The binder covers a patch formed by the extended N-terminal segment of its target and the helical surface next to it, where exposed backbone and hydrophobic side chains lie among charged ones. The target is an AAA+ ATPase domain-containing protein from Pseudomonadota, and the sequence may represent just one of its domains.

Target sequence: MEIPAFSQPEEHVPEKDQHFHFVESATRAILMGFAQNRRVYLYGPHGSGKSSHIEQVAARLNWPCIRINLDGHITRADLIGRDMVVIRDGKQVTEFVPGMLVWAMQRPIALILDEYDAGRPDVMFVIQRVLETQGKLTLLDQNQVITPHPCFRLLLRRTLLVRAMPQVSMSALRRLIKPSLTVGT

Starting minibinder, 68 residues: MSEKIEWLSDNEFVYTLTAPNTREEADRLFVEAMRVLNEHDGANVRKIVIDESDPDRVTVRVFFVKRQ

Folding the sequences together gives this model.
Amino acid sequence: MEIPAFSQPEEHVPEKDQHFHFVESATRAILMGFAQNRRVYLYGPHGSGKSSHIEQVAARLNWPCIRINLDGHITRADLIGRDMVVIRDGKQVTEFVPGMLVWAMQRPIALILDEYDAGRPDVMFVIQRVLETQGKLTLLDQNQVITPHPCFRLLLRRTLLVRAMPQVSMSALRRLIKPSLTVGT
Amino acid sequence: MSEKIEWLSDNEFVYTLTAPNTREEADRLFVEAMRVLNEHDGANVRKIVIDESDPDRVTVRVFFVKRQ
Repeated sequence: MEIPAFSQPEEHVPEKDQHFHFVESATRAILMGFAQNRRVYLYGPHGSGKSSHIEQVAARLNWPCIRINLDGHITRADLIGRDMVVIRDGKQVTEFVPGMLVWAMQRPIALILDEYDAGRPDVMFVIQRVLETQGKLTLLDQNQVITPHPCFRLLLRRTLLVRAMPQVSMSALRRLIKPSLTVGT
Repeated sequence: MSEKIEWLSDNEFVYTLTAPNTREEADRLFVEAMRVLNEHDGANVRKIVIDESDPDRVTVRVFFVKRQ
């Protein structure tokens, strides 16, 4: 199986942390997520928020990344898009303006959904549908099916908000990488 | 684990990393691949080829293009 890489400087490529420590138990799963265009569901401690294991792999591949935090502020329209009245040649016209998910799906980009299990229910259903339909997204109101770009990647990350249990460490929990239904090789 | 470097042309070379096909050795192999990538500009990476189909070994090949 093959991971393509990008030869040109691209907008949104994460900054490389030269001293980032790659964890053995997670690195394979992330690379398989890039290789297979499959969904990777990672557990891990909340870092300082700016460097992530996924982003540091992408930095070394020159892969553009966008991270969205699903912690309750993101709506279905923010992901899918909405019809908007815009001015074109001096006239008001209605155009569909794609949301972030639809926009990213049409590009060679990795979309990282952070706090995956904290999203609103209607948002979670949209993401679930994309995961179940081999990445295709149906826009019924626009009578349109969005087929993902061949180099589009969707990676899911959640931070366990674990109350301290004296007998369980975060490193032990990280070793229990639980892929989504589609990452199980 | 083994590592081999081969030139494919005047401006393309490949690191071939190979390990036994066990969970522990494969996990180390992928981290070693990150070390190789860390030593190079990401814009010079052409592709990565992963072969886990052999029951006895896992191979990771990192293809680089030397740019001016």

All structures and outcomes here come from computation, with no experiment behind them.

At the start, the binder's first helix lays F30, V31 and M34 across the target's F22, T27 and L31. Its third strand pairs with the target's N-terminus, using the backbone of R46, I48 and I50 to hydrogen-bond with the target's A5, I3 and M1. Each round applies swaps to the incumbent, the best design so far. Swaps always refer to binder residues.

Carrying R28→Y, R46→L and E52→L, the binder is predicted to hold the target far more weakly than the starting design does. The pose shifts. L46 loses the backbone bond to the target's A5, while L52 gives up a salt bridge with the target's R28 and settles by its S25, A26 and Y43. The binder's own position 28 goes from grazing the target to having no steady contact. Trading a charge for a hydrophobic side chain may encourage this different fit, but the swaps cannot be separated.

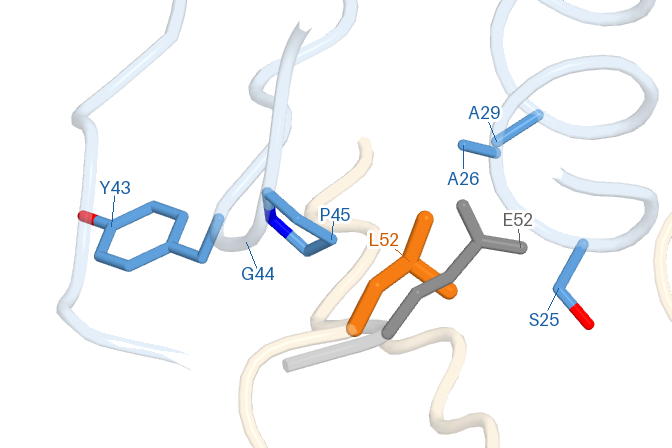
E52→L near the target's S25, A26 and Y43, with the old binder laid onto the new pose, the old side chain in gray, the new one in orange and target residues in blue. Each close-up shows one of several predicted models, with close polar atoms joined by dashes; some don't hold up in repeat predictions, and the text doesn't count them.

Under the F30→Y, R46→K and K47→P variant, interaction is predicted to be strongly disfavoured. The model cannot place this binder reliably, so we can reason only from the old contacts. Tyrosine adds a hydroxyl where F30 lay against the target's L31 and M32. Proline removes the charge that paired with the target's E2, and its lack of a backbone NH suits the middle of a strand poorly.

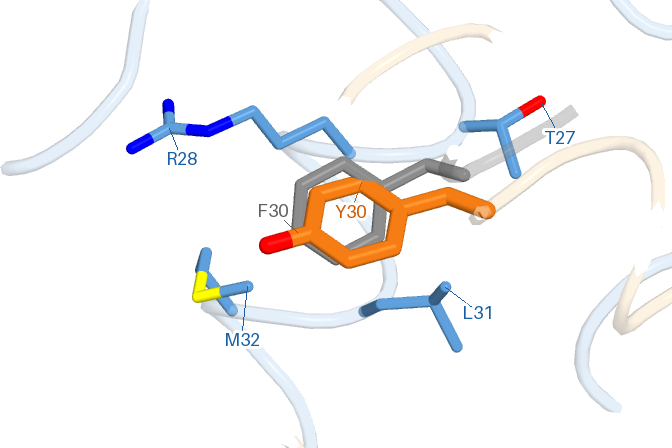
F30→Y with the target's T27, R28, L31 and M32.

Checked in silico, R28→V, I48→T and I50→L look like a major downgrade, and no dependable pose emerges. The binder's I48 rested on the target's I3 and L61, so a smaller, polar threonine plausibly leaves that hydrophobic spot poorly covered. Leucine at 50 also favours a strand less than isoleucine does, right where the backbone pairs with the target's M1.

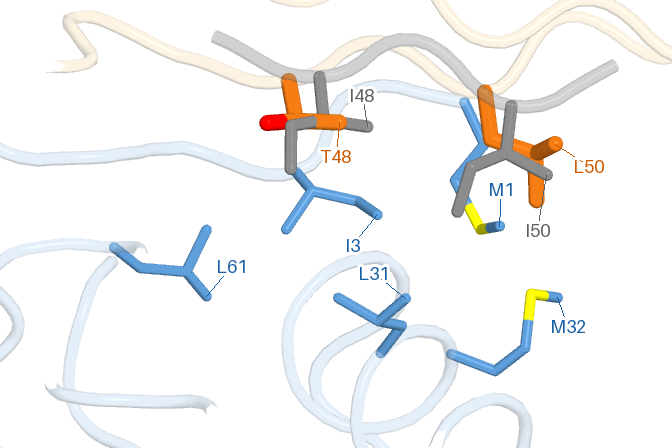
I48→T and I50→L with the target's M1, I3, L31, M32 and L61.

If you make N38→G, V45→P and I48→M, predicted binding goes up, and this design becomes the incumbent. P45 keeps valine's contact with the target's A5, adds L61 and makes a backbone bond to S7. Flexible M48 stays paired with the target's I3 and reaches L31 in place of L61. G38 gives up asparagine's hydrogen bonds to the target's Q18 and R60, while the binder's D27 gains a salt bridge with the target's R28. A better-seated strand may outweigh the lost polar bonds, though no swap can claim the gain alone.

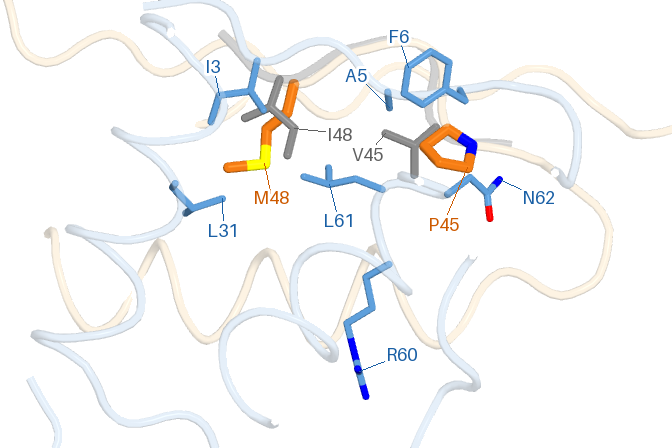
I48→M and V45→P with the target's I3, A5, L31, L61 and N62.

From what the model says, D27→E, F30→G and V49→A likely diminish binding severely, leaving the pose uncertain. Glycine strips away the ring that covered the target's R28 and L31, and it tends to destabilize a helix. Glutamate keeps the charge at 27 but lengthens its reach, which may spoil the salt bridge. V49 only brushed the target.

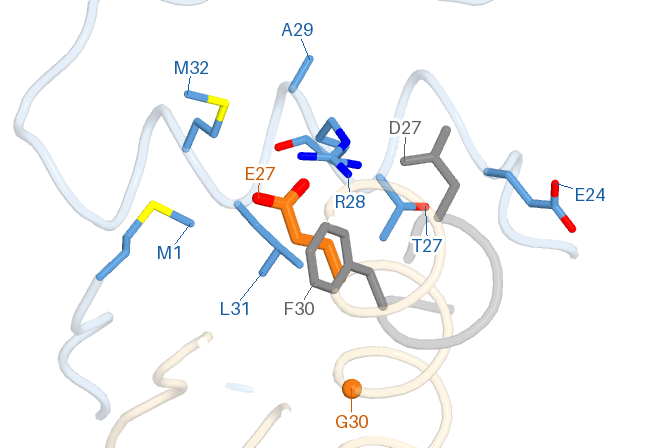
D27→E and F30→G, laid onto the earlier design's pose, with the target's E24, T27, R28 and L31.

Compared with the incumbent, the variant with L37→Q, G38→Y and K47→H is predicted to bind far worse. No trustworthy placement is found. Glutamine puts a polar group where L37 leaned on the target's R60, tyrosine may crowd the space by the target's K16 and Q18, and mostly neutral histidine is a poor partner for its E2.

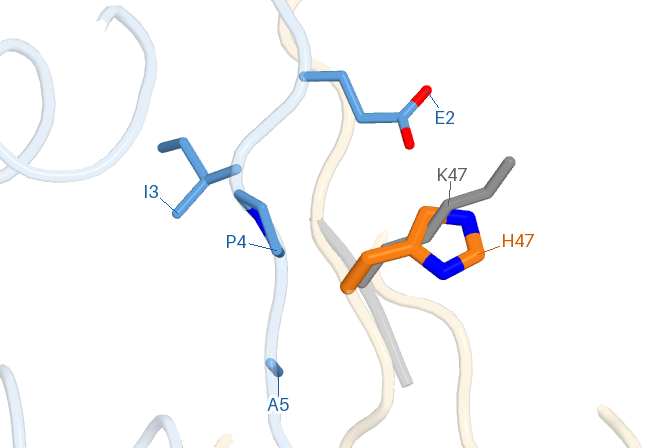
K47→H, laid onto the earlier design's pose, with the target's E2, I3, P4 and A5.

With R28→L, F30→L and M34→R, the binder's modelled interaction is much weaker than the incumbent's, and its position is unresolved. M34 sat among the target's F22, L31, V57 and R60. Arginine there would bury a positive charge in a largely hydrophobic pocket beside another positive charge, making it a likelier culprit than either leucine.

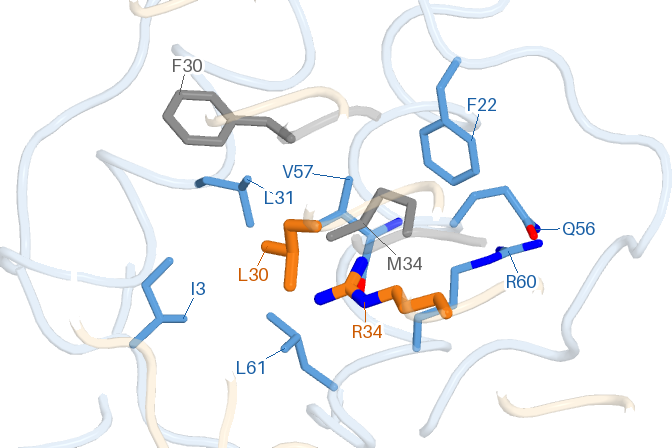
M34→R and F30→L, laid onto the earlier design's pose, with the target's F22, L31, V57 and R60.

Under D27→E, M34→F and M48→F, binding is expected to be heavily disfavoured. Again the model settles on no clear pose. Both methionines touched the target's L31, and rigid rings may not fit where flexible chains did. D27→E has now appeared in two sharp drops, however, so it remains a suspect too.

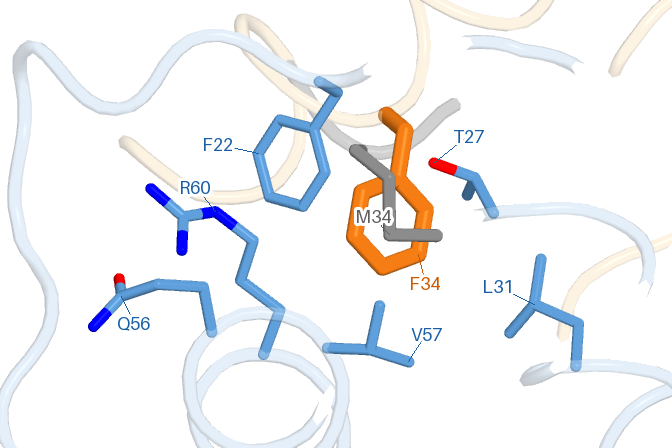
M34→F with the target's F22, L31, V57 and R60.

Run in silico, F30→L, N44→Y and D56→N look like an upgrade, and all three pass into the new incumbent. N44 hydrogen-bonded to the target's S7 and N62, whereas Y44 spreads over S7, Q8, P9 and N62. L30 keeps phenylalanine's contacts with the target's R28 and L31, and position 56 stays off the interface. The binder's L37 and G38 also gain backbone bonds to the target's K16 and Q18. Broader coverage at 44 is a plausible source of the gain, although it is not isolated.

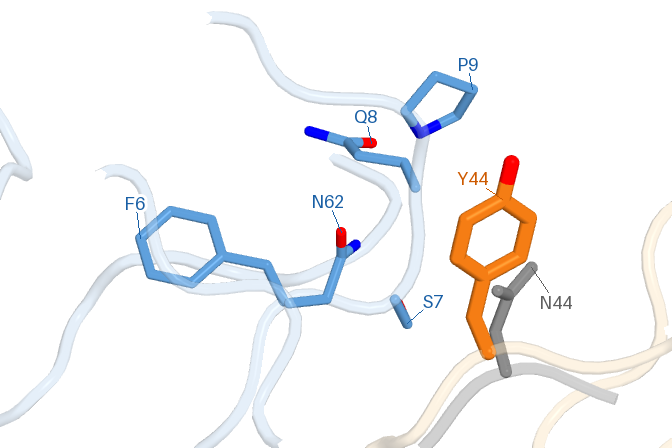
N44→Y with the target's S7, Q8, P9 and N62.

Make D27→L, L30→F and I50→V, and predicted binding falls steeply, with no reliable pose. Earlier incumbents carried phenylalanine at 30, which directs suspicion toward the other swaps. Leucine cannot maintain D27's salt bridge with the target's R28, and valine offers less surface to the target's M1.

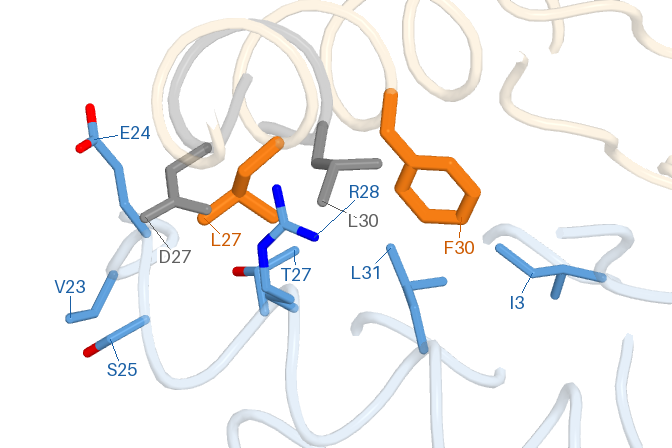
L30→F and D27→L, laid onto the earlier design's pose, with the target's E24, T27, R28 and L31.

According to the model, I5→L, M34→L and L37→I likely have little effect on binding, so the incumbent stays. L34 still meets the target's F22, L31 and R60, though it loses V57 and the backbone bond to R60. I37 stays against the target's R60 without the bond to K16, and position 5 has no steady contact. Similar hydrophobic side chains seem to serve about equally here.

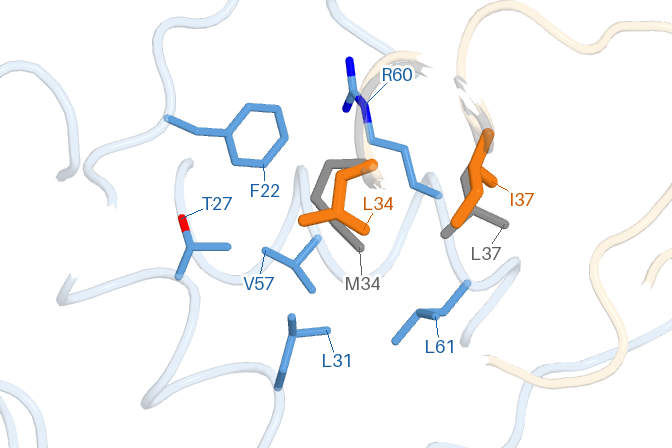
M34→L and L37→I with the target's F22, L31, V57 and R60.

Set against the incumbent, the I5→L, M34→L and T59→I variant is judged about equivalent in predicted binding. Positions 5 and 59 lie off the interface, making this the cleanest look at leucine at 34. It keeps the target's F22 and R60 but loses L31 and V57, apparently at little cost.

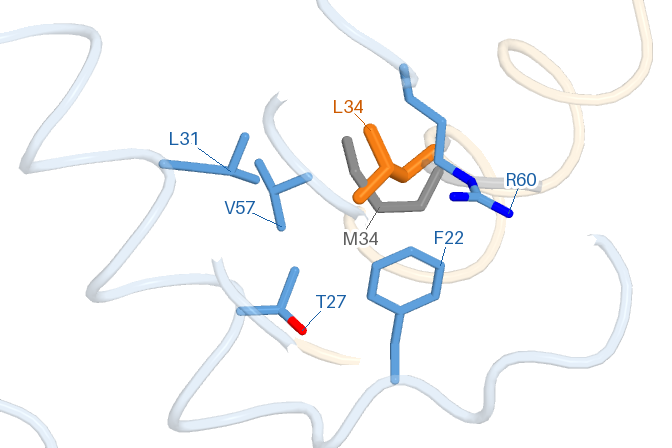
M34→L with the target's F22, T27, L31, V57 and R60.

Bearing M34→L, L37→I and P45→N, the binder forms a far weaker predicted interaction than the incumbent. The first two swaps were tolerated together earlier, which points to P45→N. Proline nestled against the target's A5, L61 and N62, whereas polar asparagine only skims S7. The binder's I37 turns up by the target's A5 and L61, and its Y44 loses the target's S7 and Q8, suggesting that this end of the interface rearranges.

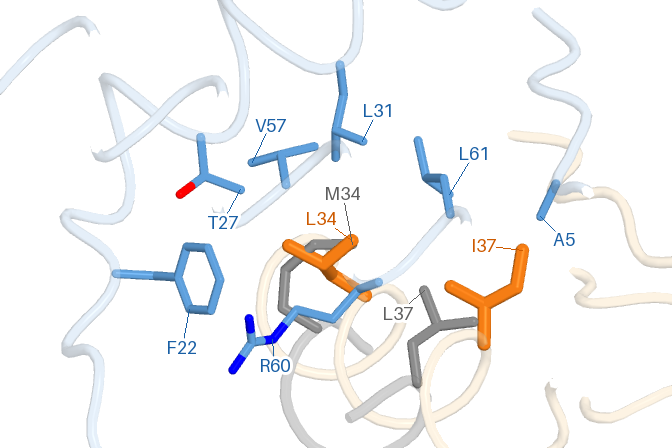
M34→L and L37→I with the target's A5, F22, V57, R60 and L61.

Under M34→L, Y44→F and E52→Q, modelled binding is essentially unaffected. L34 fills the same pocket, and F44 still covers the target's S7, Q8 and P9, though not N62. Q52 loses the salt bridge with the target's R28. Neither that bridge nor the tyrosine hydroxyl appears essential, so the lost charge at 52 may not explain the first round's drop.

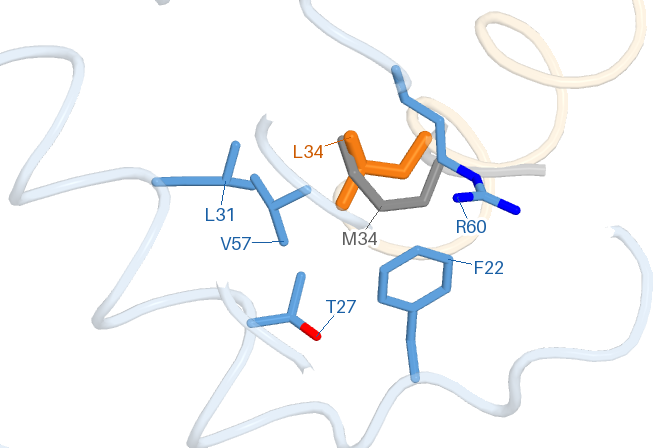
M34→L with the target's F22, L31, V57 and R60.

Tested in silico, H40→Q, Y44→L and R46→Q look like a wash. L44 covers the target's S7, Q8 and P9, so a nonaromatic hydrophobic side chain can evidently do this job. Q46 retains the bond to the target's A5, as you would expect of a contact made by the backbone. Position 40 just grazes the target's K16 either way.

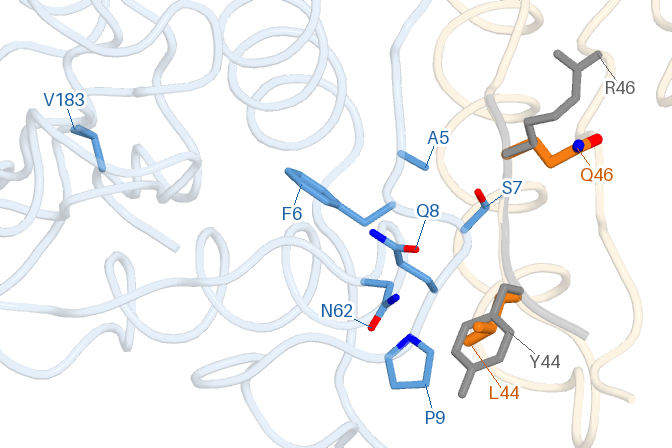
Y44→L and R46→Q with the target's A5, S7, Q8, P9 and N62.

If you introduce L37→E, R46→F and K47→S, expected binding drops sharply and the pose becomes doubtful. Serine is too short and uncharged to replace lysine against the target's E2. Glutamate at 37 might seem a natural partner for the target's R60, but it removes a hydrophobic contact, and any attraction fails to rescue this combination. The part played by F46 is unclear.

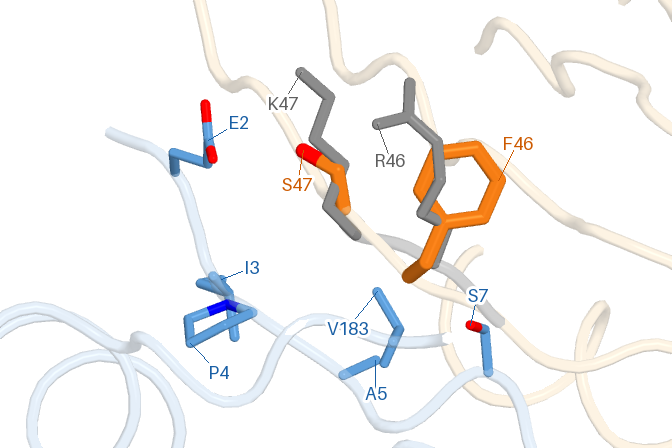
R46→F and K47→S, laid onto the earlier design's pose, with the target's E2, I3, P4 and A5.

The model suggests that M34→L, Y44→N and P45→V greatly diminish binding. L34 keeps the pocket contacts, while the other swaps restore starting residues. Of the target, N44 now reaches only S7 and V45 only A5, and the binder's R46 loses its backbone bond to A5. Since leucine at 34 has been tolerated, this supports 44 and 45 together as an important anchor.

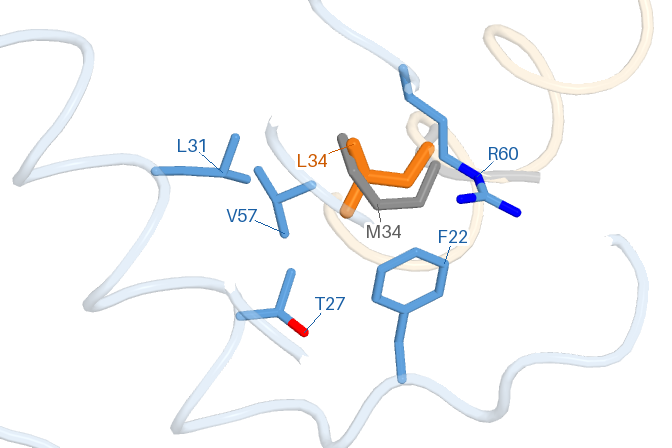
M34→L with the target's F22, T27, L31, V57 and R60.

Weighed against the incumbent, the E3→P, L30→I and P45→L variant comes out far worse in predicted binding. I30 loses the target's L31. L45 keeps the target's A5 and L61 and bonds to the S7 backbone but loses N62, and the neighbouring Y44 slips off the target's P9 and N62. Proline's rigidity at 45 may matter beyond its hydrophobicity. The new proline at 3 has no steady target contact but could disturb the binder's first strand.

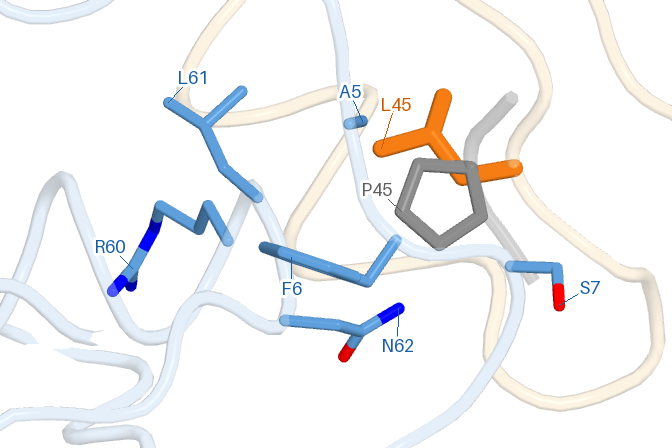
P45→L with the target's A5, S7, L61 and N62.

The best design overall is the one from round nine, carrying F30→L, N38→G, N44→Y, V45→P, I48→M and D56→N. Its interface is modelled with confidence, and it is predicted to bind far better than the start.

Final sequence: MSEKIEWLSDNEFVYTLTAPNTREEADRLLVEAMRVLGEHDGAYPRKMVIDESDPNRVTVRVFFVKRQ

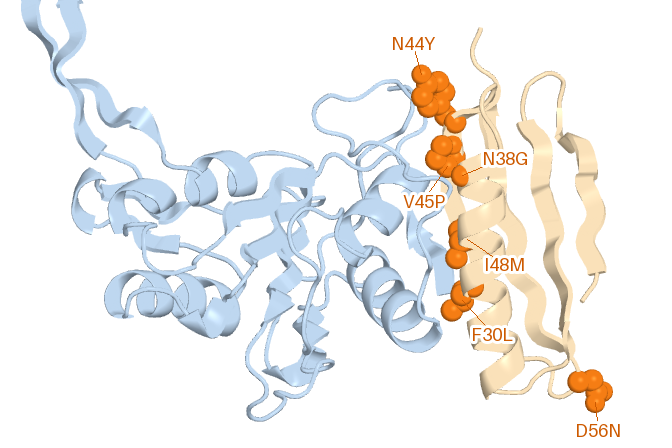
The whole final complex, with the target in pale blue, the binder in pale orange and side chains that differ from the start as orange spheres.

For this target, the predictions favour a strand that pairs with its N-terminus through binder positions 46, 48 and 50. That strand does best with proline at 45 against the target's A5 and L61, a sizeable hydrophobic or aromatic side chain at 44 over S7 to P9, and methionine at 48 against I3 and L31. On the binder's helix, they favour leucine or phenylalanine at 30, methionine or leucine at 34 in the pocket by the target's F22, leucine or isoleucine at 37 against R60, and glycine at 38.

The binder's D27 and K47, which pair with the target's R28 and E2, are worth keeping, as is I50, since every variant altering them fared far worse, though always alongside other swaps. Binder positions 5, 40, 52 and 59 look more forgiving of conservative changes. With the same caution about combined swaps, the predictions argue against replacing P45, putting a charge or a rigid ring at 34, or introducing polar side chains at the hydrophobic contacts made by 30, 37 and 48.